# Substitutions at the interface of a nanobody and an ArsR family regulator

The starting design was a 118-residue nanobody modelled against an ArsR family transcriptional regulator from Bacillales. All structures and outcomes described here were computed, and none was measured.

Target sequence: MDNDIKQAIGIFKALGEENRMKITKILVTENNLCCTEISRELESIAGSTLSHHLKILTECGILSTYKDGTYKYYQVDHELLKRFAPFVLE

Starting nanobody: EVQLVESGGGLVQPGGSLRLSCTASGMPVRNINVGWYRQAPGNQRELAATISSDGSLEYADSVKGRFTISRDKNTVYLQMNSLKPEDTAVYYCHLYVIRKYRPNREYWGQGTQVTVSS

Predicted starting complex, target first:
């Protein structure tokens, strides 16, 4: 299926970077975090590049985002990971 | 801002079926706690059905075998079969978000009326 393959390529490209893999694993463990909370959980702080990584992960569908008050929260899509990258859930 | 839009309520005869929908604009519902609560006149709001964030299901004893809760990315459903007059109530969609560093967050729909009457 061409659409599934295109989606998988986007997901693999997004997860093929060390910080984006770390961000994804953090959210598998502790869902519904905002940007500053994700930054707190990171092993090393990527400075201004965190928003760039979150955008990439969101655009490929790994993350979804919603706003509550002044904060923008992120969730990982567990079903998407189970389908395309199940090792991330371990 | 997260907004919940409920639909699917109405008047139905005993033994009939209805399907409630709750669409969450601005927030996916697949990975949070979601549910349907109901409130009959003169009673307290009570649980009808929930799906936990991990996918675990819970039903009130009074609806087991007749109601089925489900969800897709942005919508929570309640399929109600074999409806009885005692199922008459306002049904409320409920989202519950657990947070590590901030208080847990609840969202409630406005409610949709279900009336089971011959």
């Amino acid at each position: 299926m061409d659409n599934d393959i295109k989606q998988a390529i986007g997901i693999f490209k997004a997860l093929g970077e060390e910080n984006r893999m770390k961000i994804t694993k953090i959210l598998v463990t502790e869902n519904n975090l905002c940007c500053t909370e994700i930054s707190r959980e990171l092993e090393s702080i990527a400075g201004s590049t965190l928003s760039h990584h979150l955008k990439i992960l969101t655009e490929c569908g790994i993350l979804s985002t919603y706003k509550d008050g002044t904060y923008k929260y992120y969730q990982v899509d567990h079903e998407l990971l189970k389908r395309f990258a199940p090792f991330v859930l371990e | 801002e997260v907004q919940l839009v409920e639909s699917g309520g109405g008047l139905v005869q005993p033994g009939g079926s209805l399907r409630l929908s709750c669409t969450a604009s601005g927030m996916p519902v697949r990975n949070i706690n979601v549910g349907w609560y109901r409130q009959a006149p003169g009673n307290q709001r009570e649980l009808a059905a929930t799906i936990s964030s991990d996918g675990s299901l819970e039903y009130a004893d009074s609806v087991k075998g007749r109601f089925t809760i489900s969800r897709d990315k942005n919508t929570v459903y309640l399929q109600m079969n074999s409806l009885k007059p005692e199922d008459t109530a306002v049904y409320y969609c409920h989202l519950y978000v657990i947070r590590k560093y901030r208080p847990n967050r609840e969202y409630w729909g406005q409610g949709t009326q279900v009336t089971v009457s011959s």

Numbering is sequential along each chain and follows no antibody scheme. The nanobody sat mainly on two of its loops, CDR1 and CDR3. CDR1 lay against the target's strand residues Ser64, Tyr66 and Val76 and reached Asp77. CDR3 set its basic side chains against the target's acidic Glu37, Glu41 and Asp68 and among Tyr66, Tyr71 and Tyr73. Each variant was made from, and compared with, the best design so far, termed the template.

## Isoleucine 98 to valine

Ile98 in CDR3 only grazed the target's Asn31 and Asn32. In the valine variant, predicted recognition of the target was intact, and the template was kept. Valine made the same marginal contacts, suggesting that isoleucine's extra carbon contributed little.

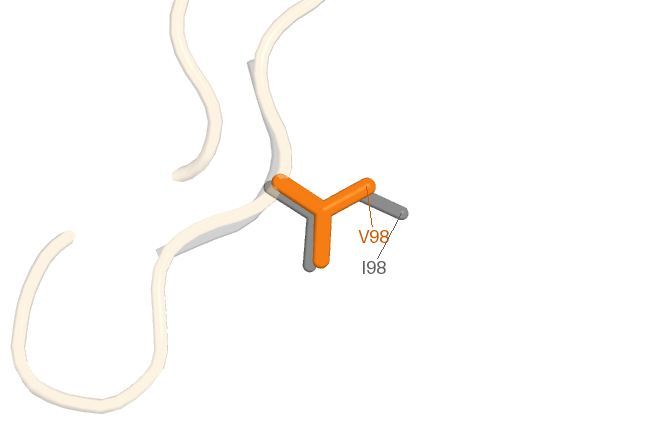
Isoleucine 98 to valine, with the old side chain gray and the new one orange; target residues, blue in close-ups, are too distant to appear here. Each close-up shows one of several predicted models, with close polar atoms joined by dashes; some don't hold up in repeat predictions, and the text doesn't count them.

## Arginine 99 to serine

Arg99 in CDR3 formed a salt bridge with the target's Asp68, hydrogen-bonded to Tyr66 and lay against Asp68 and Tyr73. With serine in place, predicted binding was weaker than for the template. Serine held no steady contact, presumably lacking the reach and charge for this site. The binder's Arg105 took up contacts with both tyrosines without making good the loss.

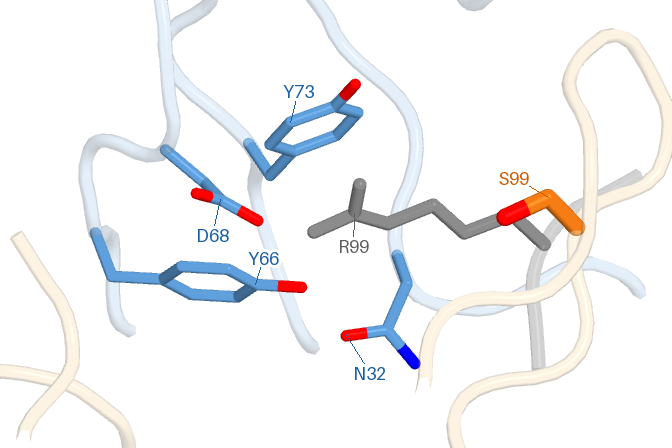
Arginine 99 to serine, with target Asn32, Tyr66, Asp68 and Tyr73.

## Glycine 26 to arginine

Gly26 in CDR1 brushed the target's Thr65 and Tyr66. Arginine here probably made no real difference to modelled affinity and was not retained. Its contact stayed equally faint, so the added charge apparently found no partner.

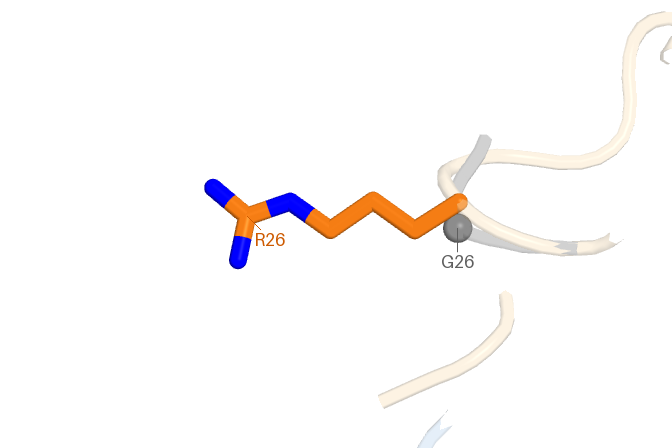
Glycine 26 to arginine, with no target residue near enough to draw.

## Proline 28 to valine

Pro28 in CDR1 rested on the target's Ser64. In the valine variant, predicted recognition was better, and this became the template. Val28 lay against the target's Asp77 and made a backbone hydrogen bond to Gln75, while binder Val2 and Arg30 gained contact with target Tyr66 and Glu79, respectively. Replacing proline frees a backbone amide and relaxes the loop, which may have improved its fit along the strand.

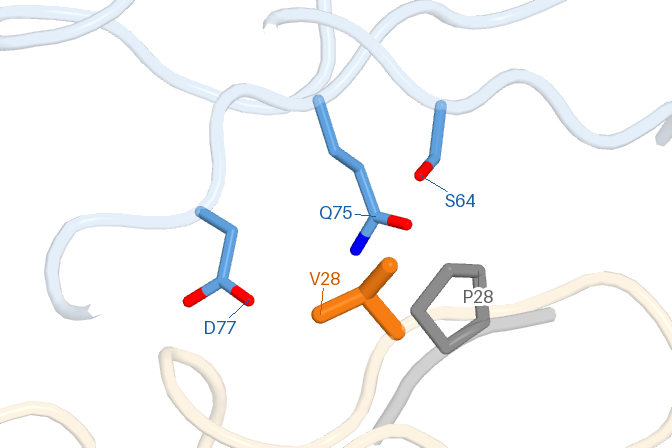
Proline 28 to valine, with target Ser64, Gln75 and Asp77.

## Tyrosine 101 to proline and arginine 105 to threonine

In CDR3, Tyr101 lay across the target's Leu33, Glu37, Arg40 and Glu41, hydrogen-bonding to the last, and Arg105 formed a salt bridge with target Asp68. With proline and threonine in place, computed binding was far weaker than for the template.

Pro101 sat instead against the target's Cys34, Tyr71 and Tyr73, with a backbone hydrogen bond to Tyr73, and Thr105 scarcely reached Asp68. The salt bridge of binder Lys100 moved from target Glu41 to Glu30. A reshaped loop, the lost charge or both could have been responsible.

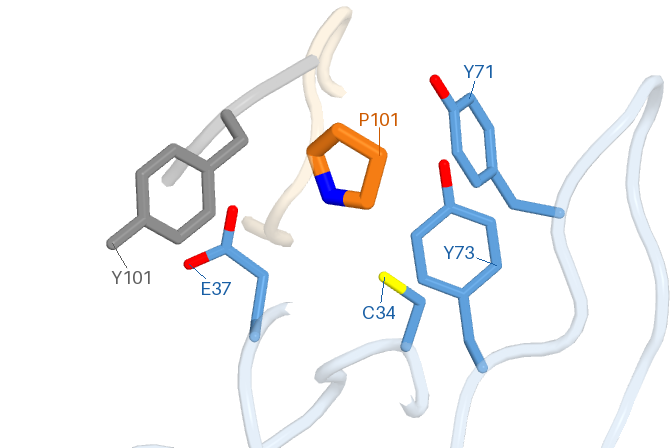
Tyrosine 101 to proline, with the old binder laid onto the new pose beside target Cys34, Glu37, Tyr71 and Tyr73.

## Isoleucine 98 to tryptophan

The binder's Ile98 still only skimmed the target's Asn31 and Asn32. The prediction for tryptophan was a large loss in affinity. The ring found no steady contact, and neighbouring Arg99 left the target's Tyr66, Asp68 and Tyr73 for Glu37. Since valine had been tolerated, the added bulk probably rearranged CDR3.

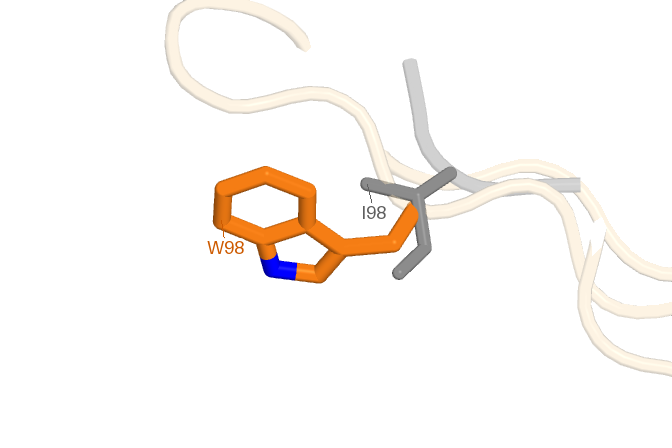
Isoleucine 98 to tryptophan, with no target residue near enough to draw.

## Asparagine 31 to leucine

The binder's Asn31, in CDR1, lay against the target's His78 and hydrogen-bonded to its backbone. In the leucine variant, predicted recognition was poorer. Leucine touched the target's Gln75 and Val76, while binder Arg99 and Arg102 lost their respective hydrogen bonds to target Tyr66 and Tyr71. Nonpolar contact seemed a poor replacement for a hydrogen-bonding amide.

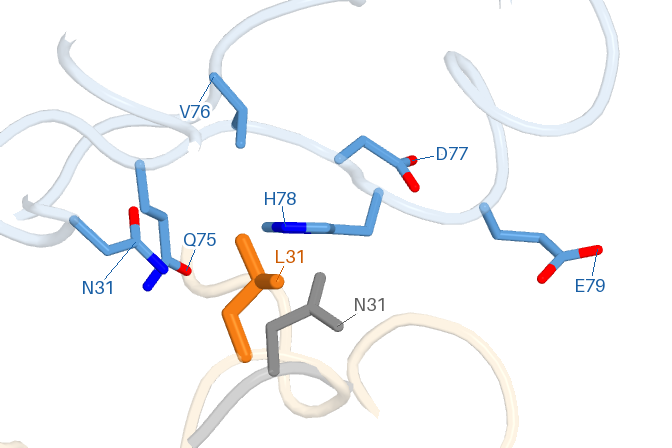
Asparagine 31 to leucine, with target residues including Gln75, Val76 and His78.

## Valine 97 to histidine

Val97 in CDR3 rested against the target's Asn32. With histidine in place, modelled binding was weaker than for the template. His97 hydrogen-bonded to the target's Asn32 and Tyr66, but binder Arg99 lost its bond to that tyrosine and its contact with target Tyr73. The larger side chain appeared to gain its contacts at the arginine's expense.

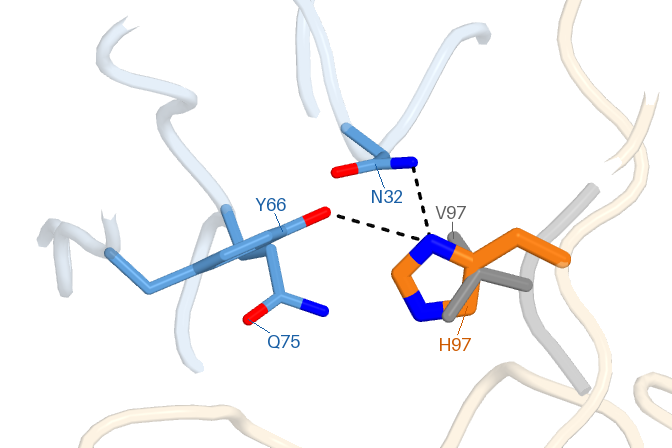
Valine 97 to histidine, with target Asn32, Tyr66 and Gln75.

## Arginine 102 to isoleucine

Arg102 in CDR3 lay against the target's Tyr71 and Tyr73 and hydrogen-bonded to both. Isoleucine was predicted to cost a great deal of affinity. It kept only the packing against Tyr73, and binder Arg99 lost its hydrogen bond to target Tyr66. These tyrosines probably suited arginine because it can both cover a ring and bond to its hydroxyl.

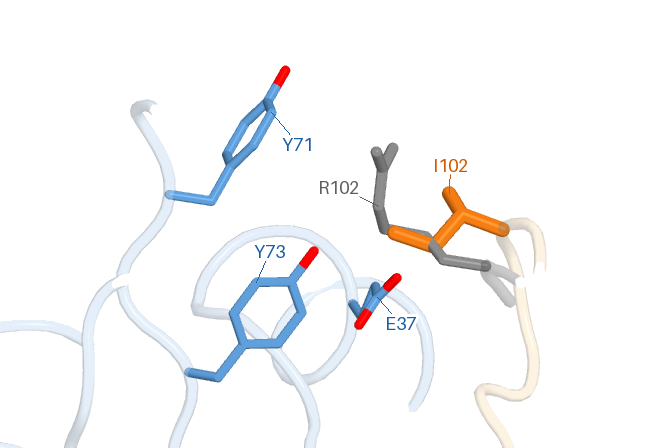
Arginine 102 to isoleucine, with target Glu37, Tyr71 and Tyr73.

## Valine 97 to phenylalanine and arginine 105 to lysine

The binder's Val97 touched target Asn32, and its Arg105 paired with target Asp68. In the double variant, predicted recognition was far poorer. Lys105 preserved the salt bridge, whereas Phe97 reached beyond Asn32 to target Tyr66, which lost its hydrogen bond from binder Arg99. The resemblance to the histidine variant suggested crowding at position 97, although a cost from lysine could not be excluded.

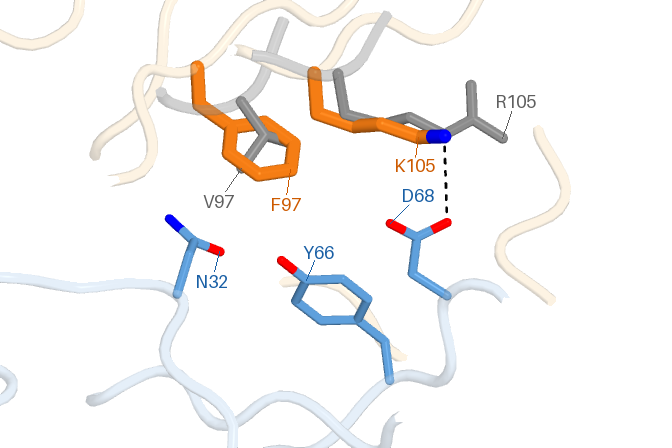
Valine 97 to phenylalanine and arginine 105 to lysine, with target Asn32, Tyr66 and Asp68.

## Valine 28 to histidine

The binder's Val28 touched the target's Asp77 and made a backbone hydrogen bond to Gln75. With histidine in place, predicted binding was about the same as for the template, so valine stayed. His28 kept these contacts and added packing and a hydrogen bond with target Ser64. The earlier gain here may therefore have owed more to removing proline than to any particular side chain.

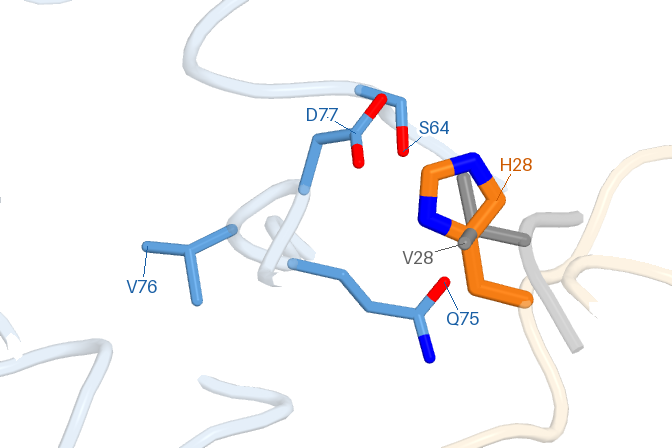
Valine 28 to histidine, with target Ser64, Gln75, Val76 and Asp77.

## Tyrosine 96 to aspartate

Tyr96 in CDR3 had no persistent contact with the target. The computed result for aspartate was a large drop in affinity. Asp96 made no steady contact either, so the contacts did not explain the outcome. The ring may have supported the loop, or a negative charge may have been unfavourable near this acidic surface.

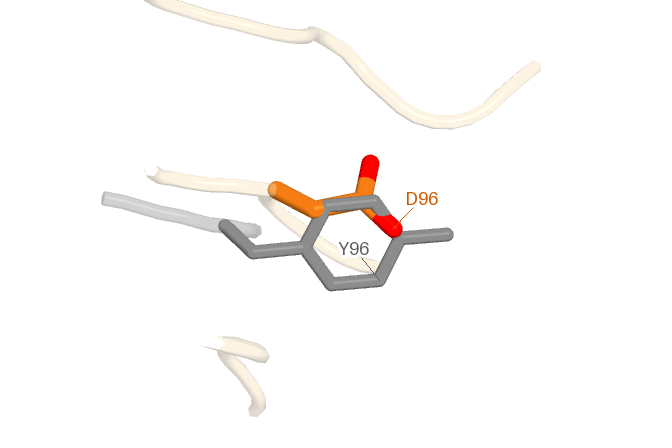
Tyrosine 96 to aspartate, with no target residue near enough to draw.

## Isoleucine 32 to threonine

The binder's Ile32, in CDR1, made only glancing contact with the target's Asn32 and Gln75. In the threonine variant, predicted recognition was better, and it became the template.

Thr32 hydrogen-bonded to target Gln75, and its neighbours resettled. Binder Asn31 left target His78 for Ser64 and Gln75, and binder Val28 gave up its bond to Gln75 while gaining contact with Ser64. Binder Val2 also left target Tyr66. A hydroxyl on a smaller side chain probably matched this polar patch better.

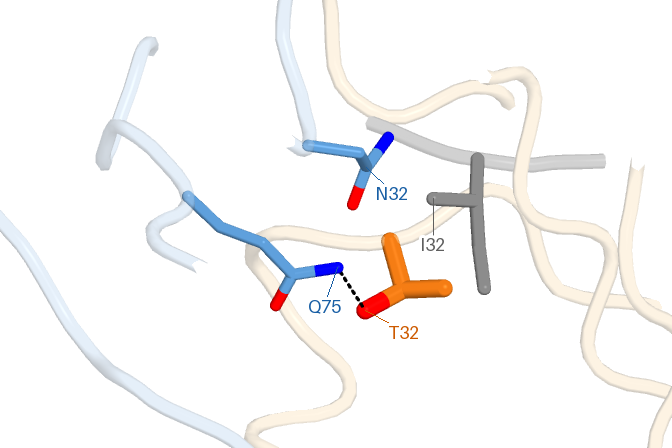
Isoleucine 32 to threonine, with target Asn32 and Gln75.

## Valine 34 to serine and valine 97 to alanine

Val34 in CDR1 had no steady target contact, while Val97 in CDR3 touched the target's Asn32. With serine and alanine in place, predicted binding was far stronger than for the template, and both were carried forward.

Ser34 remained out of steady contact, Ala97 still touched Asn32, and binder Arg99 and Arg105 gained packing against target Asp68. Less bulk at position 97 may have let CDR3 settle, consistent with the losses that accompanied larger residues there. Neither substitution was tested alone, however, so neither could be credited.

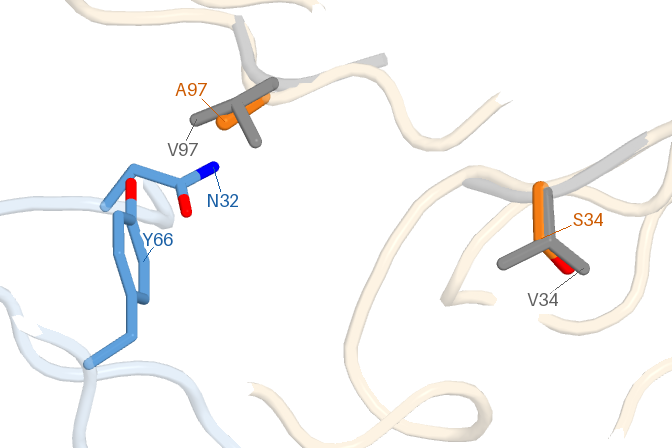
Valine 34 to serine and valine 97 to alanine, with target Asn32 and Tyr66.

## Aspartate 54 to isoleucine and tyrosine 101 to asparagine

Asp54 in CDR2 touched the target's His78, and Tyr101 in CDR3 covered the target's Leu33, Glu37, Arg40 and Glu41. Together the substitutions probably made no real difference to predicted affinity, and the template stood. Ile54 kept the histidine contact, Asn101 replaced the ring's contacts with a hydrogen bond to target Glu37, and binder Ala97 left target Asn32. The ring thus seemed dispensable, unless the substitutions offset each other.

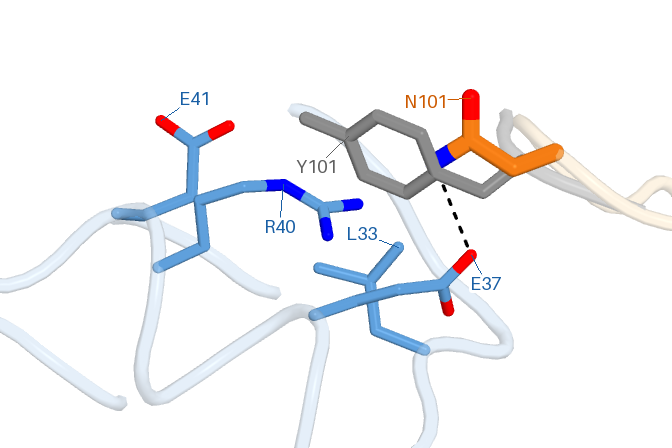
Tyrosine 101 to asparagine, with target Leu33, Glu37, Arg40 and Glu41.

## Methionine 27 to leucine

Met27 in CDR1 lay against the target's Tyr66. In the leucine variant, predicted recognition was far poorer. The binder could not be placed reliably, leaving its new contacts unknown. Flexible, unbranched methionine may have fitted the aromatic ring in a way that branched leucine could not.

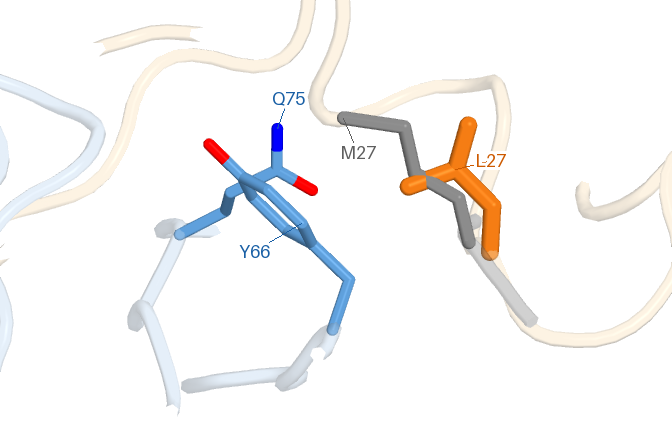
Methionine 27 to leucine, with the variant laid onto the earlier design's pose beside target Tyr66 and Gln75.

## Asparagine 31 to isoleucine

The binder's Asn31 now hydrogen-bonded to target Ser64, made backbone hydrogen bonds with target Asn31 and Gln75, and lay along Gln75, Val76 and Asp77. With isoleucine in place, computed binding was far weaker than for the template. No trustworthy arrangement of the complex emerged. Taken with the leucine variant, this suggested that the position required a polar side chain.

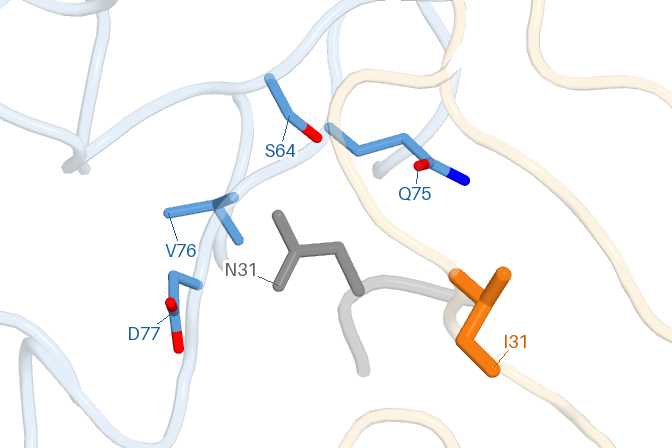
Asparagine 31 to isoleucine, with the variant laid onto the earlier design's pose beside target Ser64, Gln75, Val76 and Asp77.

## The resulting design and the target's preferences

The best design combined proline 28 to valine, isoleucine 32 to threonine, valine 34 to serine and valine 97 to alanine. It was predicted to bind far better than the starting design, with a confidently modelled interface.

Final nanobody: EVQLVESGGGLVQPGGSLRLSCTASGMVVRNTNSGWYRQAPGNQRELAATISSDGSLEYADSVKGRFTISRDKNTVYLQMNSLKPEDTAVYYCHLYAIRKYRPNREYWGQGTQVTVSS

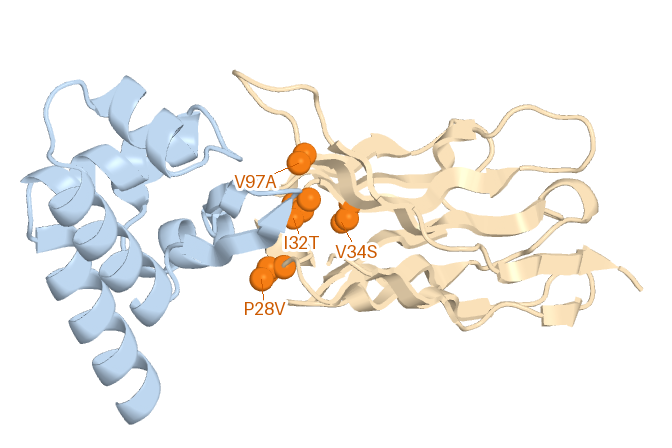
The final complex, with the target pale blue, the binder pale orange and side chains that differ from the start as orange spheres.

In CDR3, the predictions favoured arginines that met the target's carboxylates and tyrosines together: Arg99 at target Asp68, Tyr66 and Tyr73, and Arg102 at target Glu37, Tyr71 and Tyr73. Binder Lys100 and Arg105 added salt bridges, though neither was tested in isolation. Around these residues, the preferred binder had a modest aliphatic side chain at 98, tyrosine at 96, and the small pair Ala97 and Ser34.

In CDR1, the predictions favoured Met27 against target Tyr66, valine or histidine over proline at 28, and compact hydrogen-bonding residues, Asn31 and Thr32, facing target Ser64 and Gln75. Binder position 26 tolerated arginine, and 54 and 101 tolerated a joint change.

The predictions argued against shortening Arg99 or Arg102, placing rings at 97 or 98, or introducing leucine at 27, aliphatic residues at 31, aspartate at 96, or proline at 101 together with threonine at 105. On this target, they did not reward new contacts that came at the cost of the arginines' hold on the tyrosines.